# Redesigning a minibinder against an Aphanomyces carboxypeptidase

The target is a carboxypeptidase from Aphanomyces, possibly one domain of the full protein: MLRLRVVAAVGLTAFFAASSPPEDHQIHSLPGYNDSAPINFKQYAGRLALPLAGQELFYWLVESQHDPANDPIVLWLNGGPGCSSLGGFFTELGPFVVQSDLTVKHNKYAWNRHANMVFLEAPAGVGFSRPLLHAADYNDNTTAANTHEFLRVFFDTYSTYQGRPFYIAGESYAGRC

The starting design is a 72-residue minibinder: RRRVRVSVFSDDDDDDGPLRFVFSDDDDDDDDILAIDLESTENLTIEVFESPDSTEVNFSVGGRSFFLIQFR

Computed backbone of the complex, before any changes:
Amino acid sequence: MLRLRVVAAVGLTAFFAASSPPEDHQIHSLPGYNDSAPINFKQYAGRLALPLAGQELFYWLVESQHDPANDPIVLWLNGGPGCSSLGGFFTELGPFVVQSDLTVKHNKYAWNRHANMVFLEAPAGVGFSRPLLHAADYNDNTTAANTHEFLRVFFDTYSTYQGRPFYIAGESYAGRC
Amino acid sequence: RRRVRVSVFSDDDDDDGPLRFVFSDDDDDDDDILAIDLESTENLTIEVFESPDSTEVNFSVGGRSFFLIQFR
Repeated sequence: MLRLRVVAAVGLTAFFAASSPPEDHQIHSLPGYNDSAPINFKQYAGRLALPLAGQELFYWLVESQHDPANDPIVLWLNGGPGCSSLGGFFTELGPFVVQSDLTVKHNKYAWNRHANMVFLEAPAGVGFSRPLLHAADYNDNTTAANTHEFLRVFFDTYSTYQGRPFYIAGESYAGRC
Repeated sequence: RRRVRVSVFSDDDDDDGPLRFVFSDDDDDDDDILAIDLESTENLTIEVFESPDSTEVNFSVGGRSFFLIQFR
């Protein structure tokens, strides 16, 4: 006698993962910070994997000191191939300025006073971004395509920035790191 | 049509002025505003290049040149 089994079909629900910041990328303190003013903005730094390019690019996100929920978002790119955007971050327009005694202080001319700022190390092999490629593999078309993939992955990861006014900024003809 | 206005705030508190880039639509009162803080506005120059897909603002201050691009 064959026993009839009723097998309940467990429906697989399509689940869109909620896009929230990676918790292991959040920076809660900055070693060497030596200023009376507290750090009043959230920071995130890490690598995002680019599945099409097969690369991992390092970024540093600093939220606006004004209104991070509604302020625009800006991608900062240091000029020149092989230049780290962390140079601009710590010496020019980021929230901190490195002092001669190697401590850091608040930058009152920081561009994240009024905007959310993303500093990207590109192309791969610059700073903390990986891997280092053969020299023949670097060109403007590939760099542009990989930056575009970074932005897709970034906005998927940080979905609250979708639909914000978005800007790309940099220093023209920087030439030198 | 999108217009771009740029203003420099006066130094009423010893901050050298931030630049406000105001991107306006003709049919909308909601402007996109980006404010950038600068140590100085000495020798400030500004150029705007409009295209169907983007607005590019090139500005120079203190012998340094910058670009700012908003995509449509």

The site centers on a target strand running from F166 to E171. Beside it lie V74 and W76 on another strand, E92 on a helix, and a loop carrying K108, Y109, W111 and R113. The binder's sixth strand pairs with the site through backbone hydrogen bonds from S65, F67 and I69 to the target's S172, G170 and I168. Its third strand covers the target's V74, Y167 and W111.

All structures and binding outcomes here are computer predictions, not measurements. Each round makes one or more replacements in the binder and compares the result with the working design, the best found up to that point.

## Strands 2 and 3 and their surroundings

Round 1 makes the replacement P18Y, and the complex is predicted to be more stable. Position 18 lies in the binder's second strand, and neither residue keeps a steady contact with the target, so the interface does not explain the gain. Proline lacks a backbone NH and fits poorly within most strands, whereas tyrosine suits them, so the benefit may lie in the binder's own fold. Y18 enters the working design.

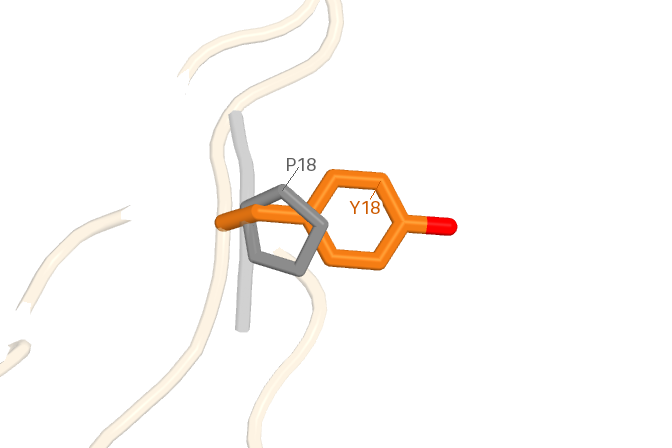
P18Y, with no target residue near enough to draw; close-ups show the old side chain in gray, the new one in orange and target residues in blue. These views use one predicted model apiece and draw its polar contacts as dashes; the discussion ignores those that don't recur across predictions.

Round 2 combines I36L in strand 3 with Q70K in strand 6, and predicted binding improves. Both positions keep their target partners, W111 for residue 36 and Y167 for residue 70, where lysine's long hydrocarbon stem can lie against the ring. Elsewhere, the binder's D16 gains a salt bridge to the target's K108, and its F71 gains packing and a backbone hydrogen bond with the target's F166. The binder's F59 and R64 lose packing on W111 and E92, respectively. The longer strand pairing may account for the gain, but neither replacement can be credited alone. Both are kept.

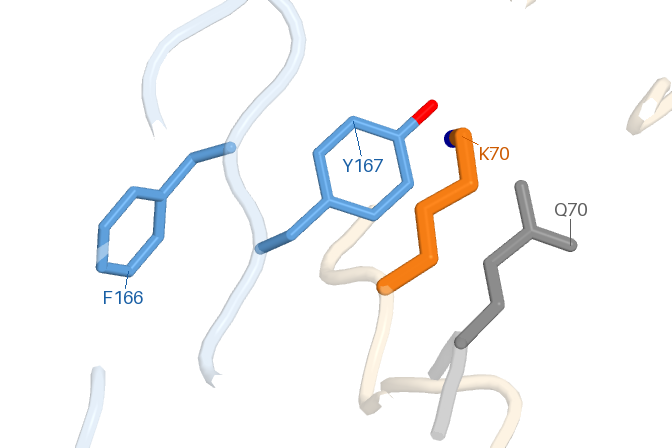
Q70K beside the target's F166 and Y167.

Round 3 tests D32R in strand 3, and predicted binding strength is lower than for the working design. Arginine rests on the target's P165 just as aspartate does, while the binder's F66 loses contact with the target's W111. Reversing the charge and lengthening the side chain may shift how the binder sits, though the local contacts show no clear cause. D32 stays.

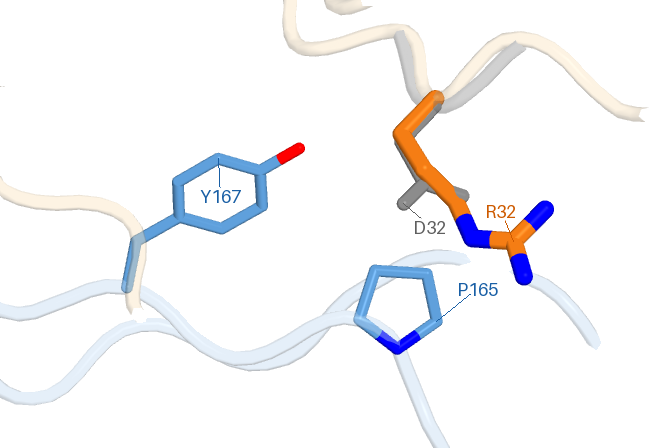
D32R near the target's P165 and Y167.

## Strand 6 and the neighboring aromatic surface

Round 4 brings together I33K, L38I and L68I, and this variant is predicted to perform far worse than the working design. Residue 33 remains at the fringe of the site. I38 settles on the target's W111, and I68 reaches A169 as well as Y167. However, the binder's F23, E39 and F66 lose their packing on the target's Y167, Y109 and W111, respectively. The binder's R20 also comes close to the like-charged target residue R113. New contacts from the binder's Y18 to Y109 and from D32 to Y167 evidently do not compensate. The damage cannot be assigned to one replacement, and none is kept.

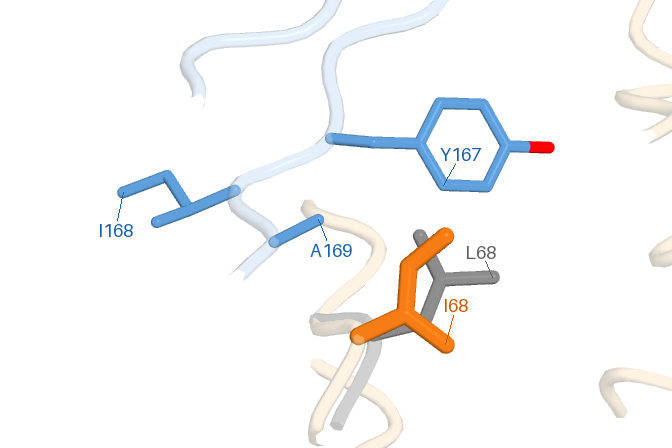
L68I against the target's Y167, I168 and A169.

Round 5 introduces I33V, L38F and F67Y, which together are expected to stabilize the complex. V33, like isoleucine, only grazes the target's P72 and Y167. Y67 preserves the packing on the target's I168, A169 and G170 and the backbone bond to G170. The clearest change is at position 38, where leucine only brushes the target's Y109 and W111 but phenylalanine lies against W111. A broad ring suits tryptophan's flat face, making this a plausible, though unisolated, source of the gain. All three are carried forward.

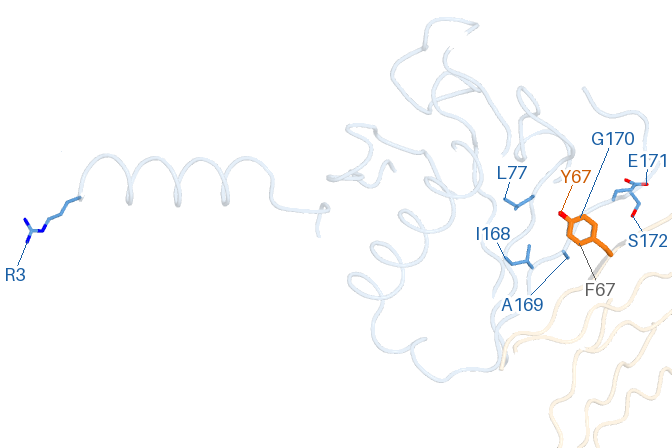
F67Y along the target's I168 to S172, with R3 and L77 nearby.

Round 6 makes S65T, I69M and F71M, all in strand 6, and predicted binding remains comparable. T65 packs on the target's S172, where serine packs on Y173, and M71 covers the target's F166 and I168 as phenylalanine does. Each position keeps its backbone hydrogen bond. Such bonds need no particular side chain, which may explain the tolerance. The working design is unchanged.

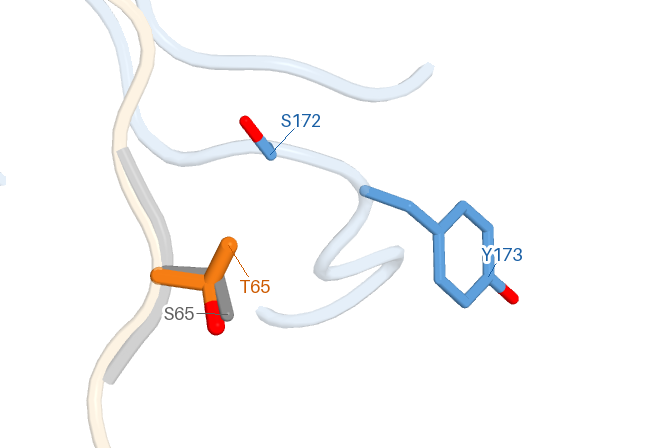
S65T beside the target's S172 and Y173.

Round 7 pairs F23Y in strand 2 with Y67F, and computed binding strength is level with the working design. Y23 still packs on the target's Y167. F67 keeps the contacts of tyrosine and adds one with the target's R3. The hydroxyl seems to matter little at either position, which also suggests that F67Y contributes little in round 5. Neither replacement is adopted.

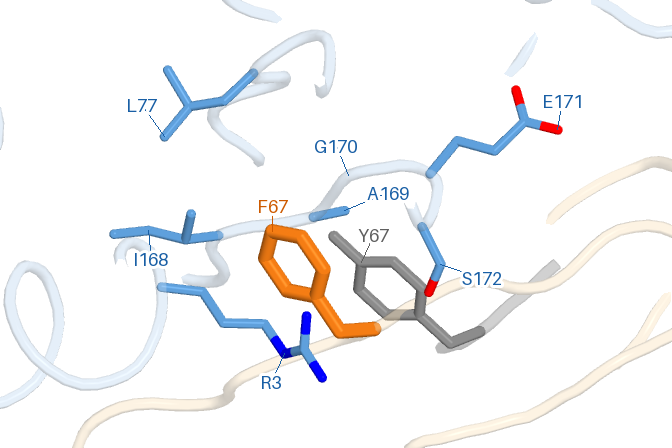
Y67F with the target's R3, L77 and I168 to S172.

Round 8 tests S60T, Y67T and F71L, and the variant is predicted to perform on par with the working design. Position 60, in strand 5, has no lasting target contact in either form. L71 retains the packing and backbone bond of phenylalanine. The much smaller T67 gives up packing on the target's I168, A169 and G170 but still hydrogen bonds to G170. Position 67 therefore seems to contribute mainly through its backbone. The working design stays as it is.

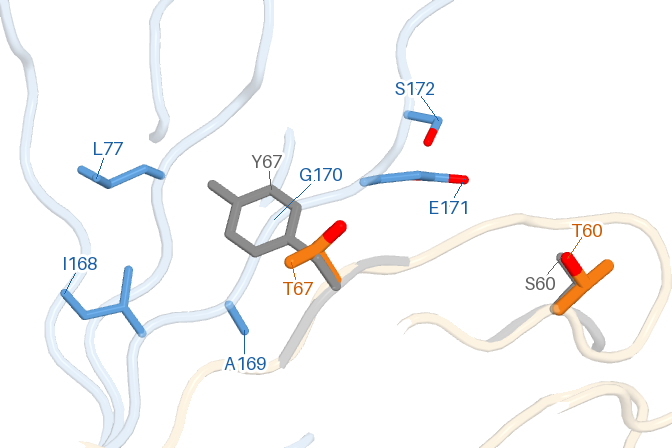
Y67T and S60T, shown with the target's L77 and I168 to S172.

Round 9 makes the single replacement L68Y, and the modelled complex is far less stable. Tyrosine keeps the contact with the target's Y167 and extends to A169. Farther away, the binder's D16 loses its salt bridge to the target's K108 and its hold on Y109, which the binder's Y18 now touches. Isoleucine at position 68 also reaches A169 in the poorly performing variant of round 4. This space may fit leucine closely, so that a larger or differently branched side chain displaces the binder. L68 is retained.

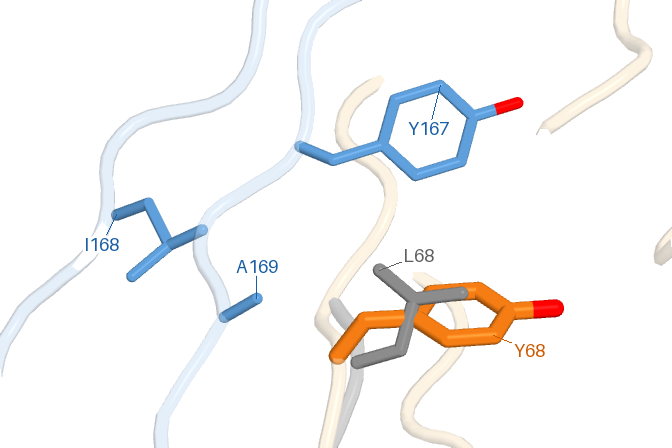
L68Y against the target's Y167, I168 and A169.

## The patches around Y167 and W111

Round 10 tries F23L, and predicted binding deteriorates. Phenylalanine packs on the target's Y167, while the shorter leucine hardly reaches it. The binder gains contacts from A35 to the target's H114 and from K70 to P165, but these apparently cannot make up the loss. Since tyrosine is tolerated here in round 7, the position seems to need the reach and flat surface of an aromatic ring. F23 stays.

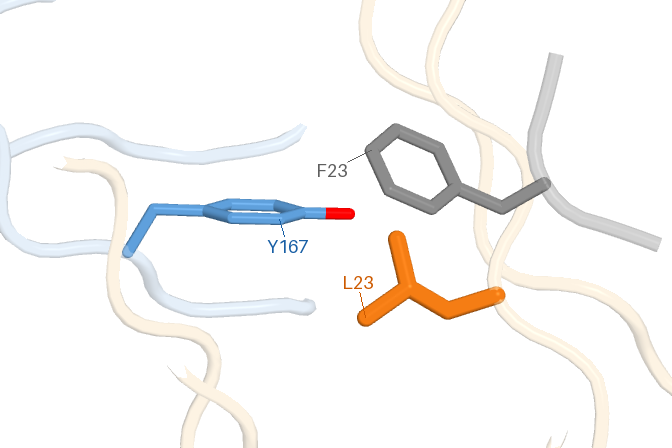
F23L beside the target's Y167.

Round 11 combines L34I with F66Q, and predicted binding strength is far lower than for the working design. The variant has no reliable bound arrangement, so its contacts cannot be described. In the working design, L34 packs on the target's V74 and Y167, and F66 on W76, W111 and E171. Glutamine would put a polar amide against two tryptophans, and isoleucine would move a branch next to the backbone. Either could spoil the fit, and both are discarded.

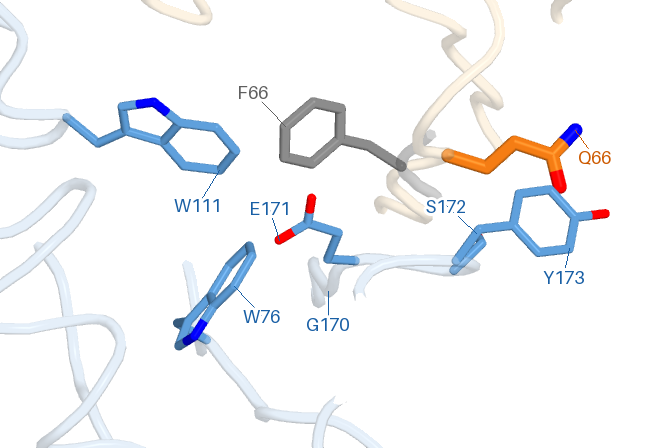
F66Q, with the variant laid onto the earlier design's pose, near the target's W76, W111 and G170 to Y173.

## The Y109 loop and the rim of the site

Round 12 makes E39D in a binder loop, and the variant is expected to perform on par with the working design. Both acidic side chains rest on the target's Y109, so the extra length of glutamate appears unnecessary. E39 remains.

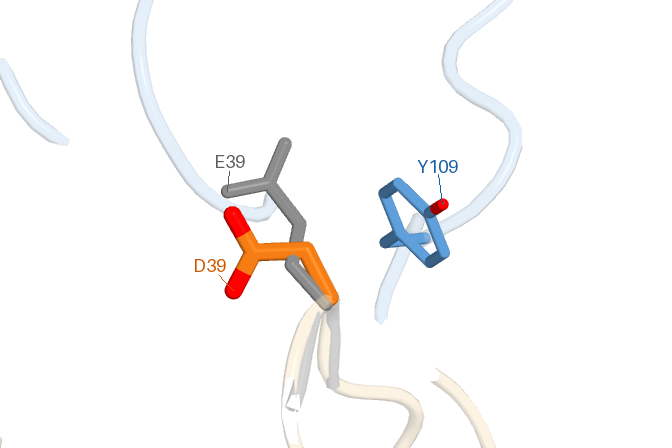
E39D next to the target's Y109.

Round 13 introduces D16L in another binder loop, and the complex is predicted to be as stable as before. Aspartate forms a salt bridge with the target's K108, and both hydrogen bonds to and packs on Y109. Leucine merely packs on K108. Exposed polar contacts compete with water and often add little, which may be the case here. Losing these contacts is thus unlikely to be the whole explanation for round 9. D16 is kept.

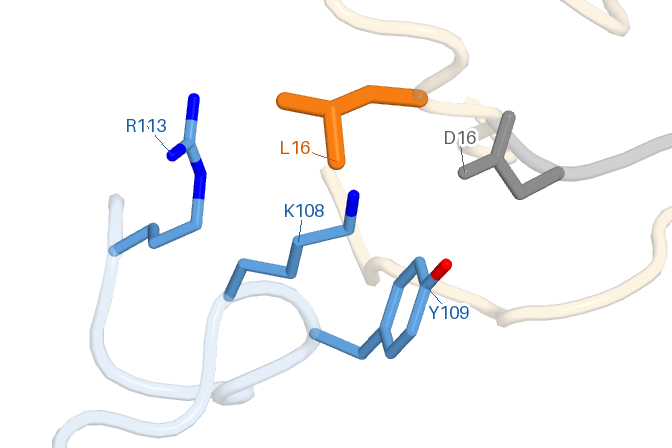
D16L, with the old binder laid onto the new pose, near the target's K108, Y109 and R113.

Round 14 pairs D16S with F66Y, and modelled binding remains comparable. S16 keeps only the packing on the target's Y109, again suggesting that the salt bridge is dispensable. Y66 preserves the contacts with the target's W76, W111 and E171, and its hydroxyl adds a hydrogen bond to E92. Unlike the glutamine of round 11, it offers a polar group while retaining the ring. With no net gain, neither replacement is adopted.

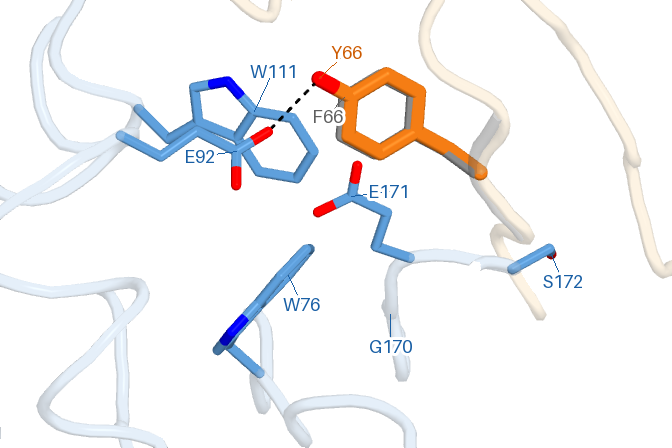
F66Y, with the old binder laid onto the new pose, among the target's W76, E92, W111 and G170 to S172.

Round 15 combines F38Y with F71N, and computed binding strength is far lower than for the working design. Y38 only skims the target's Y109 and W111, losing the packing that phenylalanine makes on W111. N71 loses the backbone bond to the target's F166 and the packing on F166 and I168, leaving just a glancing contact with F166. Methionine and leucine preserve those interactions, so a small polar side chain probably fails to hold down this end of the strand. F38Y may share the blame, and neither is kept.

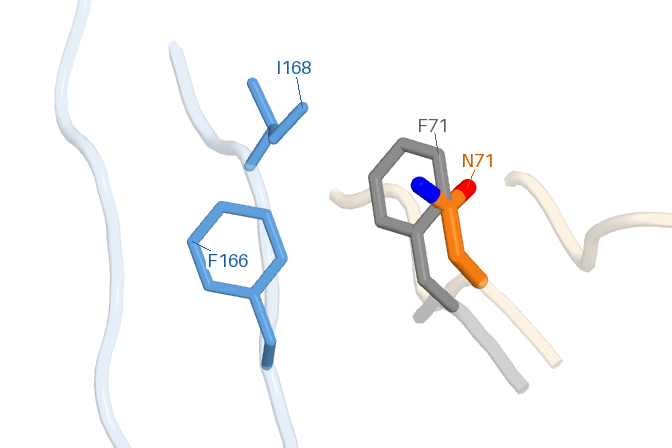
F71N beside the target's F166 and I168.

## What the target wants from a binder

The best design is the one from round 5. It carries P18Y, I33V, I36L, L38F, F67Y and Q70K, has a confidently modelled interface, and is predicted to bind far better than the starting design.

Its sequence is: RRRVRVSVFSDDDDDDGYLRFVFSDDDDDDDDVLALDFESTENLTIEVFESPDSTEVNFSVGGRSFYLIKFR

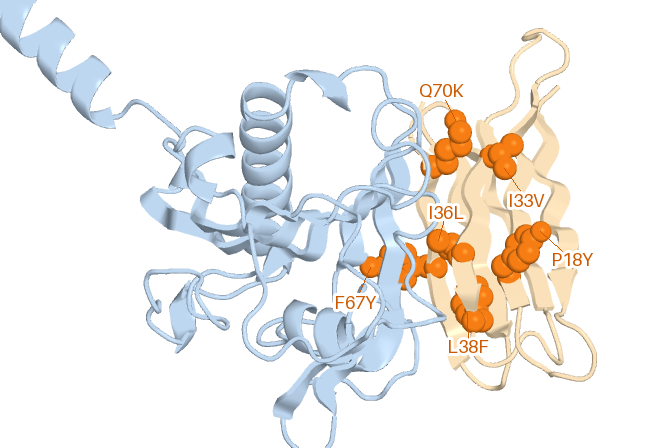
The final complex, with the target in pale blue, the binder in pale orange and the side chains that differ from the start as orange spheres.

The predictions favor a binder strand whose backbone pairs with the target's S172, G170, I168 and F166, through positions 65, 67, 69 and 71. The first three tolerate the side chains tried. Position 71 appears to need a sizable hydrophobic residue, such as phenylalanine, methionine or leucine.

Beside this strand, the predictions favor close cover of the target's aromatic residues. Y167 is best served by a ring at binder position 23 and leucine at 68, with L34 and K70 alongside. W76 and W111 suit phenylalanine or tyrosine at 66, with L36 and F38 also covering W111. The preferences at 34, 36, 38, 66, 70 and 71 are less certain, because each comes from combined replacements.

At the rim, the binder's D37 forms a salt bridge with the target's R113, and its R64 with E92 and E171, although neither position is tested. Position 16 needs no charge, and 39 accepts either acid. The predictions argue against proline at 18, leucine at 23, arginine at 32 and tyrosine at 68, and more tentatively against isoleucine at 68 and polar amides at 66 or 71.